# Mutations in a nanobody designed against a Cyphomyrmex costatus MADF domain-containing protein

Target, MADF domain-containing protein from Cyphomyrmex costatus: MTKTVKSGGKQIENEYNEKLIAAVQERPPLYDCRLPLKSRNNLKKEALWKEVANIVQGDDDCDRVRKRWTQLRDSYVKARRKKRQYIPSGSAAAAADELKNTKFSFTWFNQLQFLDDVLQQVP

Starting nanobody (numbered sequentially along the chain): QVQLVESGGGLVQAGGSLRLSCAASGADADLYYTTWFRQAPGKEREFVAAVDDIIGITTYLPSVKGRFTISRDNAKNTVYLQMSSLKPEDTAVYYCGGIQYLNDEDIDDADYWGQGTQVTVSS

This is the structural model for those sequences.
């Protein structure tokens, strides 16, 4: 089953993703739509993506880091939505907590929680 | 929606080689992983190999490591499974799977599946 995919290759992937998340978190114009448009223009974002690519990969390949960031963000949004959609009340809360713990997990959920304020801003 | 189409299966003698292809098409064809699975008659579906579509890191079932190679051709949006030194126990229907969203659940959580291609290895 999936346990066989947690080999040395998975360790390298995990390190890549952890570095990417940390680098983006330190560069708010890449994710925070609440910032002024002048601070988030294409030239400034391009420069920040180059910094991220250098930190994570040691090169200027911004496309790879942007694509992986999009994958991580979309996975987080999906995991967060599943968590919010499970809405128990009363005695159903205990059963729903057990179901939540078995229904989804996402390795970087806690590391991506800094996005919560930005995601809640969308009306 | 992503569509996955396998090809390249067939009949081959033990010790022989085959190359399977998994062509991806459709909107949102950006997968996190592309995977190969196999299922022999009367057995459960078994993970064979995966490639991270961005970073290119590969993972293999231990019994096929060194004999099978997974690779990706980004220009053709196609993933290959090169199978060498084939054994009768490799006989199975081989399925291509696509994972768009990460979670820690089993690989049976693939978001997309191909139709399967038969590989038969005769002694």
């Amino acid at each position: 089953m999936t346990k066989t995919v947690k080999s040395g290759g998975k360790q390298i992937e995990n390190e890549y993703n952890e570095k990417l998340i940390a680098a983006v978190q330190e560069r708010p114009p890449l994710y925070d739509c609440r910032l002024p448009l002048k601070s988030r223009n294409n030239l400034k974002k391009e420069a920040l993506w180059k910094e991220v690519a250098n930190i994570v990969q040691g090169d200027d390949d911004c496309d790879r880091v942007r694509k992986r960031w999009t994958q991580l963000r979309d996975s987080y949004v999906k995991a967060r939505r599943k968590k919010r959609q499970y809405i128990p009340s009363g005695s159903a809360a205990a059963a729903a907590d057990e179901l939540k713990n078995t229904k989804f997990s996402f390795t970087w959920f806690n590391q991506l929680q800094f996005l919560d304020d930005v995601l809640q801003q969308v009306p | 929606q992503v569509q996955l189409v396998e090809s390249g299966g067939g009949l081959v003698q033990a010790g022989g080689s085959l190359r399977l292809s998994c062509a991806a098409s459709g909107a949102d064809a950006d997968l996190y992983y592309t995977t190969w699975f196999r299922q022999a008659p009367g057995k459960e579906r078994e993970f064979v190999a995966a490639v991270d579509d961005i970073i290119g890191i590969t993972t293999y079932l231990p019994s096929v490591k060194g004999r099978f190679t997974i690779s990706r051709d980004n220009a053709k949006n196609t993933v290959y499974l090169q199978m060498s030194s084939l054994k009768p126990e490799d006989t199975a229907v081989y399925y291509c799977g696509g994972i768009q969203y990460l979670n820690d659940e089993d690989i049976d959580d693939a978001d997309y599946w191909g139709q399967g291609t038969q590989v038969t290895v005769s002694s």

All structures and binding effects described here were computed, and none was measured.

## Tyr101Met, Asn103Phe and Asp104Pro

With Tyr101Met, Asn103Phe and Asp104Pro in CDR3, predicted affinity fell far below that of the starting design, which remained the running best. Tyr101 had packed against target Asp74 and Lys78, Asn103 had grazed target Ser105, and Asp104 had hydrogen-bonded to target Ser105 and Thr107. The variant could not be placed reliably, and the three effects could not be separated.

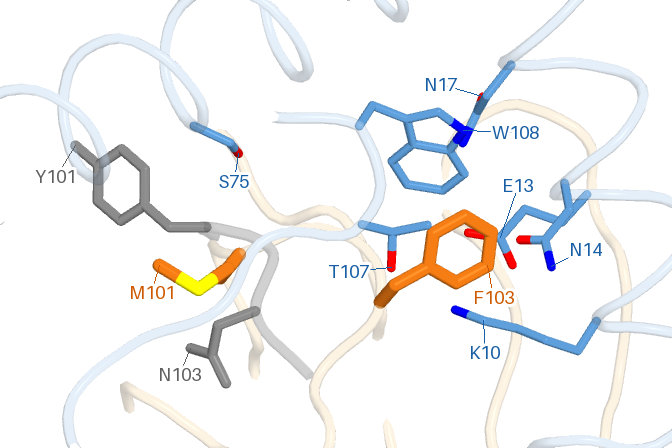
Asn103Phe and Tyr101Met laid onto the earlier pose near target Glu13, Ser75 and Trp108, with old side chains gray, new ones orange and target residues blue. Each close-up shows one of several predicted models, with close polar atoms joined by dashes; a bond that most other predictions lack is treated as absent in the text.

## Tyr32Gln

Tyr32Gln, in CDR1, brought a steep decline in predicted affinity and was discarded. Tyr32 had hydrogen-bonded to target Glu13, Asn17 and Arg68 and packed against Glu13, Arg68 and Gln71. The variant had no dependable pose. Glutamine can form hydrogen bonds, but probably could not replace the ring's reach and flat packing surface.

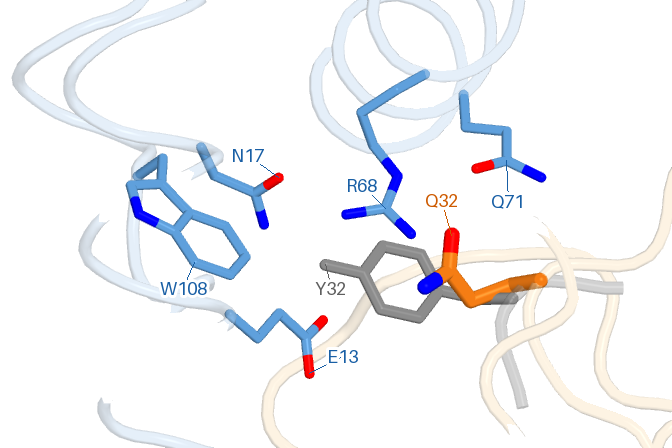
Tyr32Gln near target Glu13, Asn17, Arg68 and Gln71.

## Leu102Ile

Leu102Ile, in CDR3, was predicted to enhance binding and became the running best. Isoleucine retained leucine's backbone hydrogen bond to target Ser75 and its packing on Phe106 and Trp108, while also reaching Arg68, Gln71 and Leu72. Branching nearer the backbone apparently suited this partly hydrophobic site. Binder Ile54 gained contact with target Gln71, whereas binder Tyr32 lost that contact and its hydrogen bonds to Asn17 and Arg68.

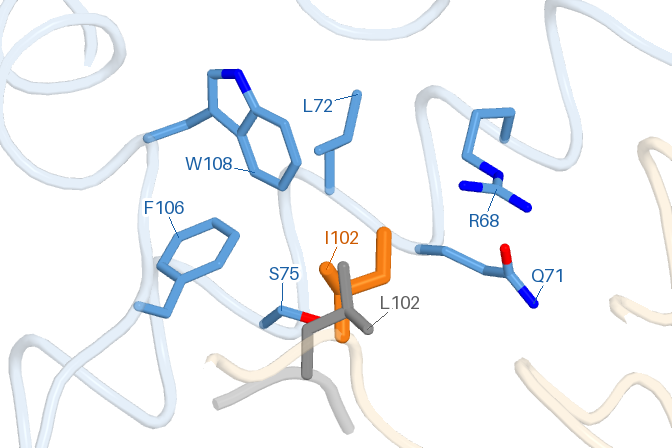
Leu102Ile among target Arg68, Gln71, Leu72, Ser75, Phe106 and Trp108.

## Asn103Asp

Modelled binding after Asn103Asp was weaker, and the mutation was set aside. This CDR3 residue only brushed target Lys10 as asparagine, and Lys10 and Ser105 as aspartate. Such marginal contacts did not explain the decline.

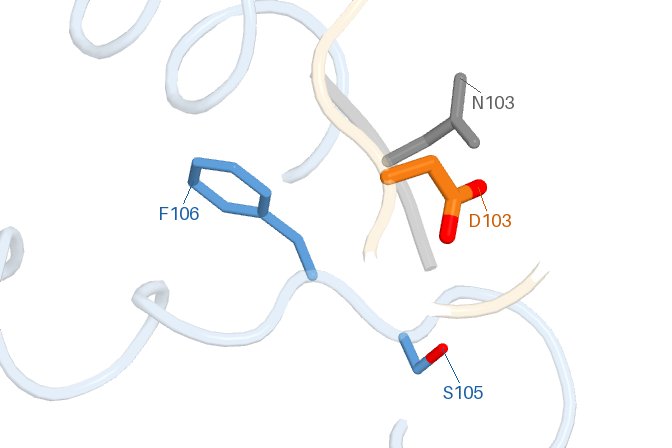
Asn103Asp near target Ser105 and Phe106.

## Ile54Val

The Ile54Val variant's predicted affinity was essentially maintained, so the running best kept isoleucine. In CDR2, Ile54 had packed on target Lys67 and Gln71; the shorter valine packed on Arg64, Lys67 and Arg68 and made a backbone hydrogen bond to Arg64. Binder Asp53 and Asp106 gained salt bridges to target Lys67 and Lys3, respectively, but binder Arg72 approached the like-charged Lys67. Gains and losses may have cancelled.

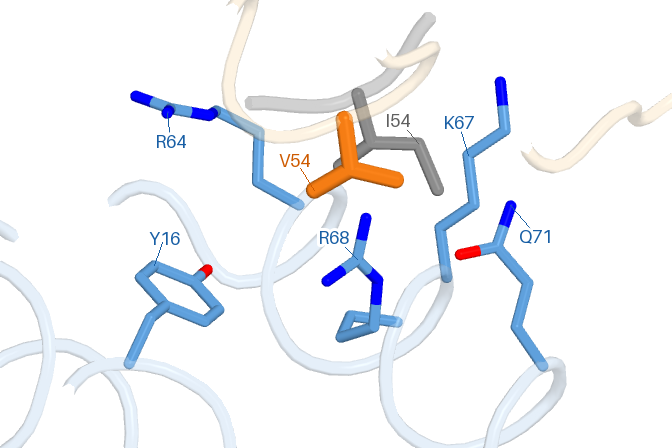
Ile54Val beside target Arg64, Lys67, Arg68 and Gln71.

## Asp104Pro

Asp104Pro alone produced a predicted decline from the running best and was dropped. Asp104 had lain against the target loop from Ser105 to Thr107, hydrogen-bonding to Thr107, including its backbone. The variant's position was uncertain. Proline lacks both a carboxylate and a backbone NH and restricts loop shape, any of which could have disturbed this pairing.

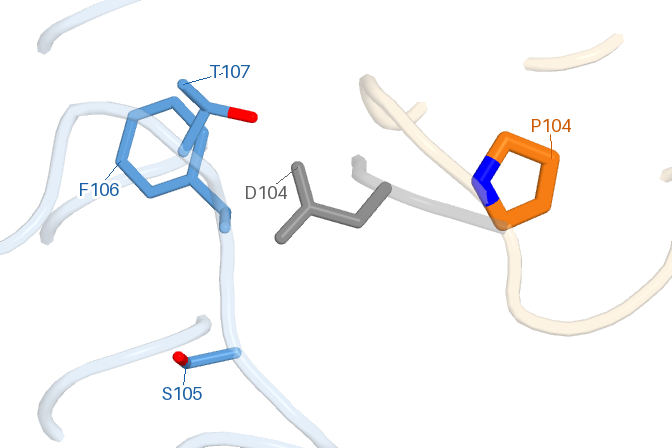
Asp104Pro laid onto the earlier pose beside target Ser105, Phe106 and Thr107.

## Tyr101Val

Tyr101Val was predicted to do little to binding and was not adopted. Tyrosine had covered target Asp74, Ser75 and Lys78, whereas valine reached only Lys78. The pose shifted, and contact with target Gln71 passed from binder Ile54 to Tyr32. An aromatic ring therefore seemed dispensable here.

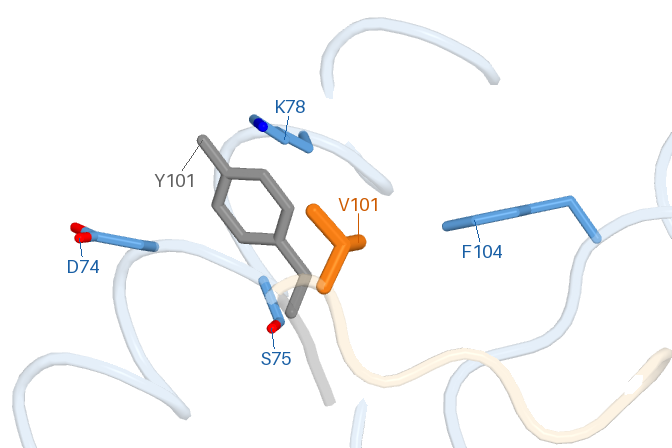
Tyr101Val near target Asp74, Ser75 and Lys78.

## Ile55Lys

Computed binding after Ile55Lys, in CDR2, was far weaker, and the running best stood. Ile55 had packed against target Tyr16 and Arg68, and the variant yielded no trustworthy pose. Lysine probably fitted poorly because it put a positive charge in a nonpolar contact close to target Arg64 and Arg68.

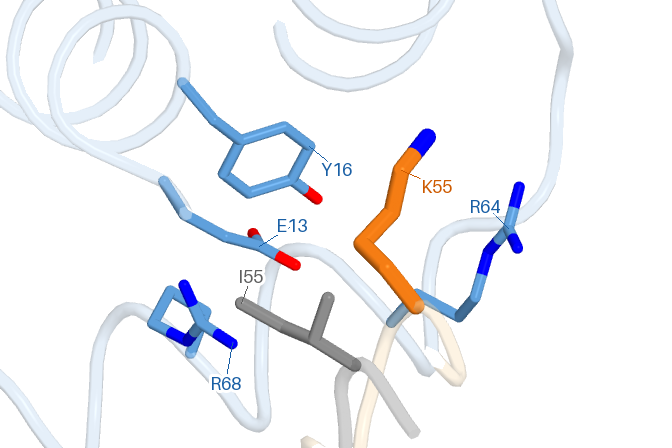
Ile55Lys near target Glu13, Tyr16, Arg64 and Arg68.

## Tyr101His

The Tyr101His variant's predicted affinity decreased sharply, and tyrosine was retained. No convincing complex emerged to compare with tyrosine's packing on target Asp74, Ser75 and Lys78. Since valine had been tolerated, histidine's polarity was a likelier cause than its smaller size.

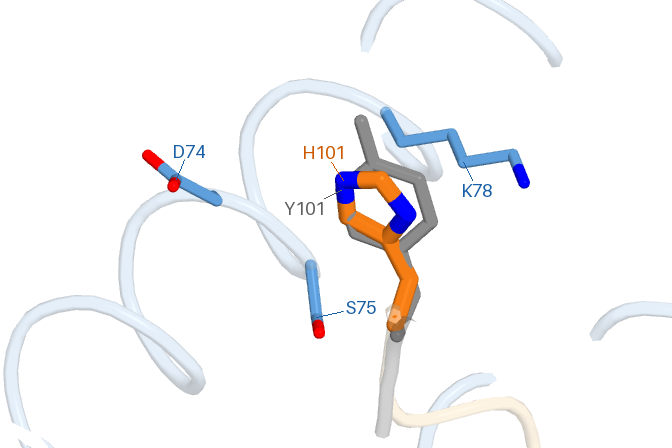
Tyr101His near target Asp74, Ser75 and Lys78.

## Tyr32His, Ile55Phe and Asp104Gly

Tyr32His, Ile55Phe and Asp104Gly together gave a large predicted decline and were not kept. Each CDR had a contact residue replaced: Tyr32 had engaged target Glu13 and Arg68, Ile55 target Tyr16 and Arg68, and Asp104 the target loop around Thr107. The variant could not be positioned with confidence, and no single mutation could be blamed.

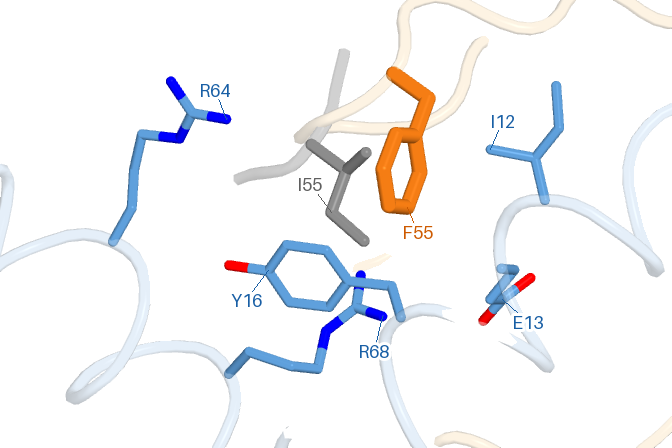
Ile55Phe near target Glu13, Tyr16, Arg64 and Arg68.

## Tyr101Gly

Tyr101Gly was predicted to reduce binding greatly and was discarded. Glycine left no side chain to meet target Asp74, Ser75 or Lys78, and no reliable pose was found. Taken with valine and histidine, this suggested a need for some nonpolar bulk, although added CDR3 flexibility may also have mattered.

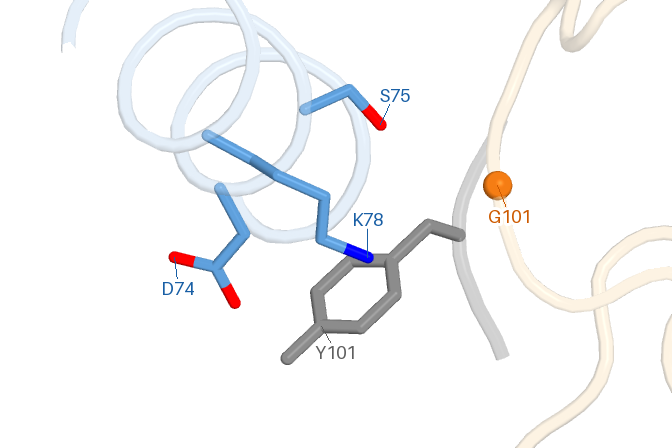
Tyr101Gly near target Asp74, Ser75 and Lys78.

## Ile55Leu

Modelled binding after Ile55Leu was stronger, and this design became the running best, with Ile102 retained. Leucine kept the packing on target Tyr16 and Arg68 and extended it to Glu13 and Arg64, while binder Ile54 also gained contact with Arg64. Branching farther from the backbone probably let an uncharged side chain lie more fully against the ring and the nonpolar stems of these charged residues.

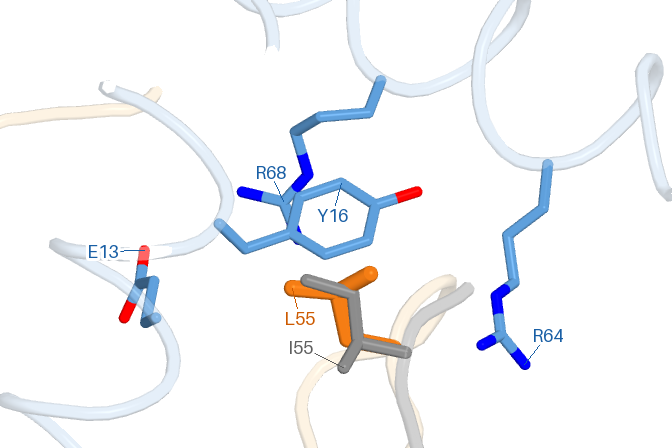
Ile55Leu among target Glu13, Tyr16, Arg64 and Arg68.

## Leu31Asn, Leu55Ile and Glu105Asp

With Leu31Asn, Leu55Ile and Glu105Asp, predicted affinity decreased greatly, and none was carried forward. Asn31 in CDR1 preserved the backbone hydrogen bond to target Gln71, but Ile55 no longer reached target Glu13 or Arg64. In CDR3, Asp105 lost glutamate's faint contact with target Thr102, Lys103 and Phe104. Binder Tyr101, Ile102 and Asp104 also lost contacts with target Ser75, Arg68 and Ser105, respectively. Reversing the previous gain at position 55 probably contributed, but the other mutations' shares were unresolved.

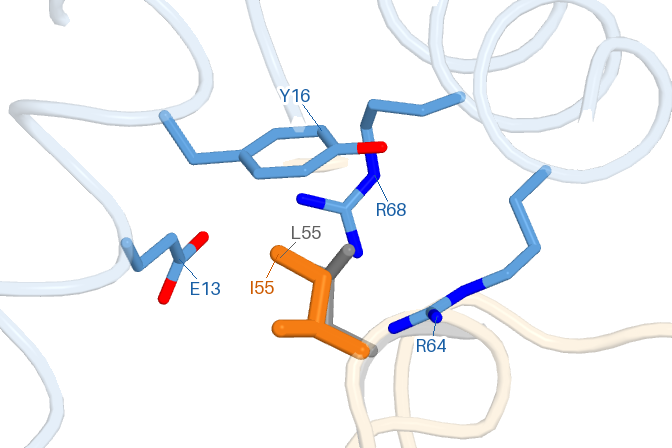
Leu55Ile among target Glu13, Tyr16, Arg64 and Arg68.

## Asp106Asn

Asp106Asn showed no real departure from the running best in predicted affinity and was not adopted. Neither residue at this CDR3 position touched the target consistently, which may explain why removing the charge mattered little. Binder Ile102 lost its packing on target Arg68 without evident cost.

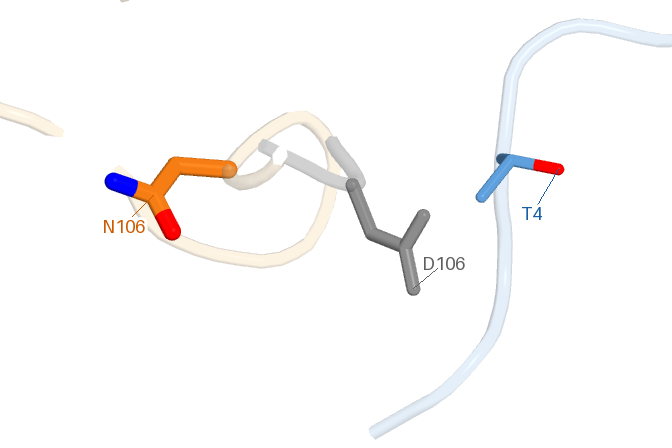
Asp106Asn with target Thr4.

## Asp30Ser, Asp52Glu and Leu55Ser

Asp30Ser, Asp52Glu and Leu55Ser were jointly predicted to reduce binding markedly, leaving the running best in place. Position 30 in CDR1 touched the target only lightly before and after. Glu52 in CDR2 kept the salt bridge to target Arg68 and no longer sat close to the like-charged Glu13. Ser55, however, merely grazed target Arg64, giving up leucine's broad packing. Binder Tyr32 also lost contact with target Arg68, and binder Ile57 with target Ile12 and Glu13. Lost nonpolar packing was a plausible cause, though no mutation was isolated.

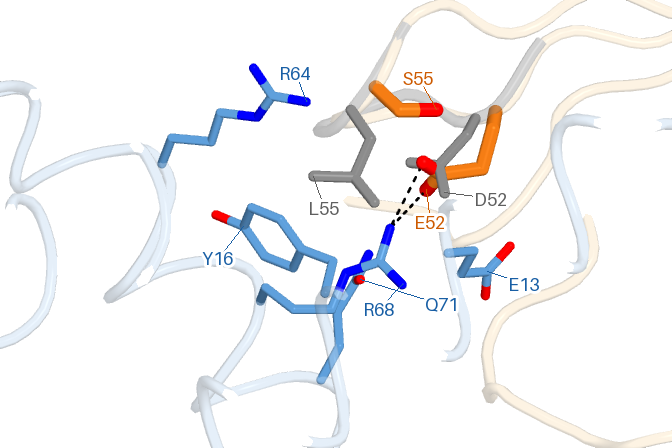
Leu55Ser and Asp52Glu near target Glu13, Tyr16, Arg64 and Arg68.

## Asp53Asn, Ile54Val and Asn103Asp

Computed binding after Asp53Asn, Ile54Val and Asn103Asp was stronger, and all three entered the running best. Position 53 in CDR2 made no lasting contact in either form. Val54 packed on target Arg64, Lys67 and Arg68, exchanging Gln71 for Arg68, while Asp103 only brushed target Ser105. Binder Ile102 lost contact with target Arg68, and binder Asp104 lost its backbone pairing with Ser105 and its packing on Phe106.

These contacts did not account for the gain. On an earlier background, Ile54Val alone had been neutral and Asn103Asp unfavorable in prediction, and Asp53Asn was never tested alone, so credit belonged only to the combination.

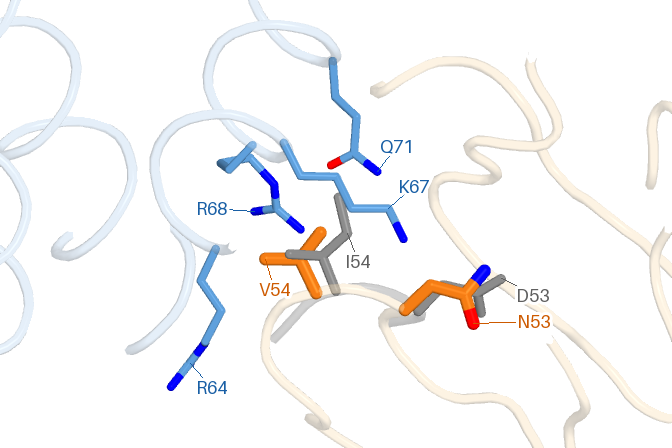
Ile54Val and Asp53Asn near target Arg64, Lys67, Arg68 and Gln71.

## Tyr33Asn

The Tyr33Asn variant's predicted affinity was about the same, and tyrosine stayed. This CDR1 residue had hydrogen-bonded to target Lys10 and Glu13 in the starting design but by now only skimmed Glu13. Asparagine made no persistent contact, and apparently little was left to lose.

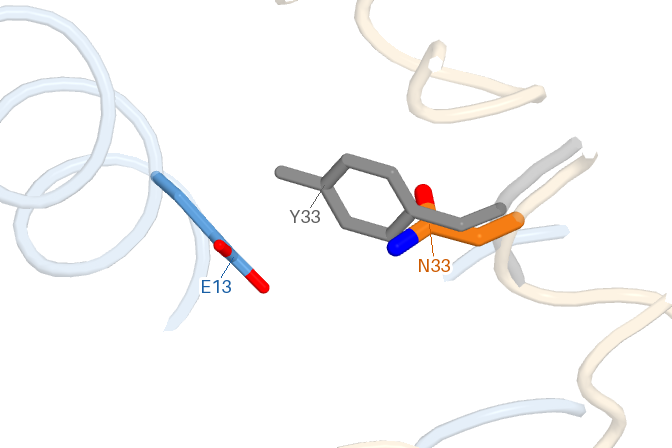
Tyr33Asn near target Glu13.

## The final design and what the predictions favor

The best design overall carried Asp53Asn, Ile54Val, Ile55Leu, Leu102Ile and Asn103Asp. It was predicted to bind far better than the starting nanobody, with moderate confidence in the modelled interface.

Final sequence: QVQLVESGGGLVQAGGSLRLSCAASGADADLYYTTWFRQAPGKEREFVAAVDNVLGITTYLPSVKGRFTISRDNAKNTVYLQMSSLKPEDTAVYYCGGIQYIDDEDIDDADYWGQGTQVTVSS

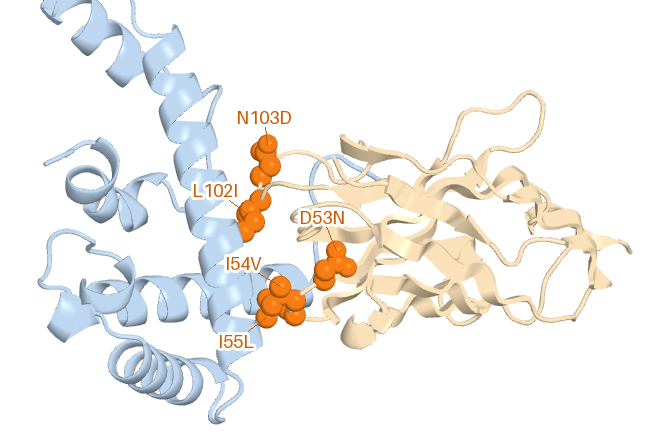
The final complex, with the target pale blue, the binder pale orange and side chains that differ from the start as orange spheres.

The predictions favored aliphatic side chains of the appropriate shape against the target's helices. These were leucine at binder position 55, against target Glu13, Tyr16 and Arg68, and isoleucine at 102, against target Gln71, Leu72 and Phe106. Position 54 accepted valine or isoleucine beside target Lys67, and position 101 accepted tyrosine or valine beside target Lys78. Binder Ile57 packed on target Gly9 and Ile12 but was never varied.

Among polar contacts, the models favored keeping Tyr32 against target Glu13 and Arg68. The salt bridge from binder Asp52 to target Arg68 persisted, as did backbone hydrogen bonds from binder positions 31 and 102 to target Gln71 and Ser75. Binder positions 33 and 106 tolerated asparagine.

The predictions argued against glutamine at binder position 32, lysine at 55, histidine or glycine at 101, and proline at 104, although Asp104 was not among the final design's main contacts. Serine and phenylalanine at 55 were also suspect, but were seen only alongside other mutations.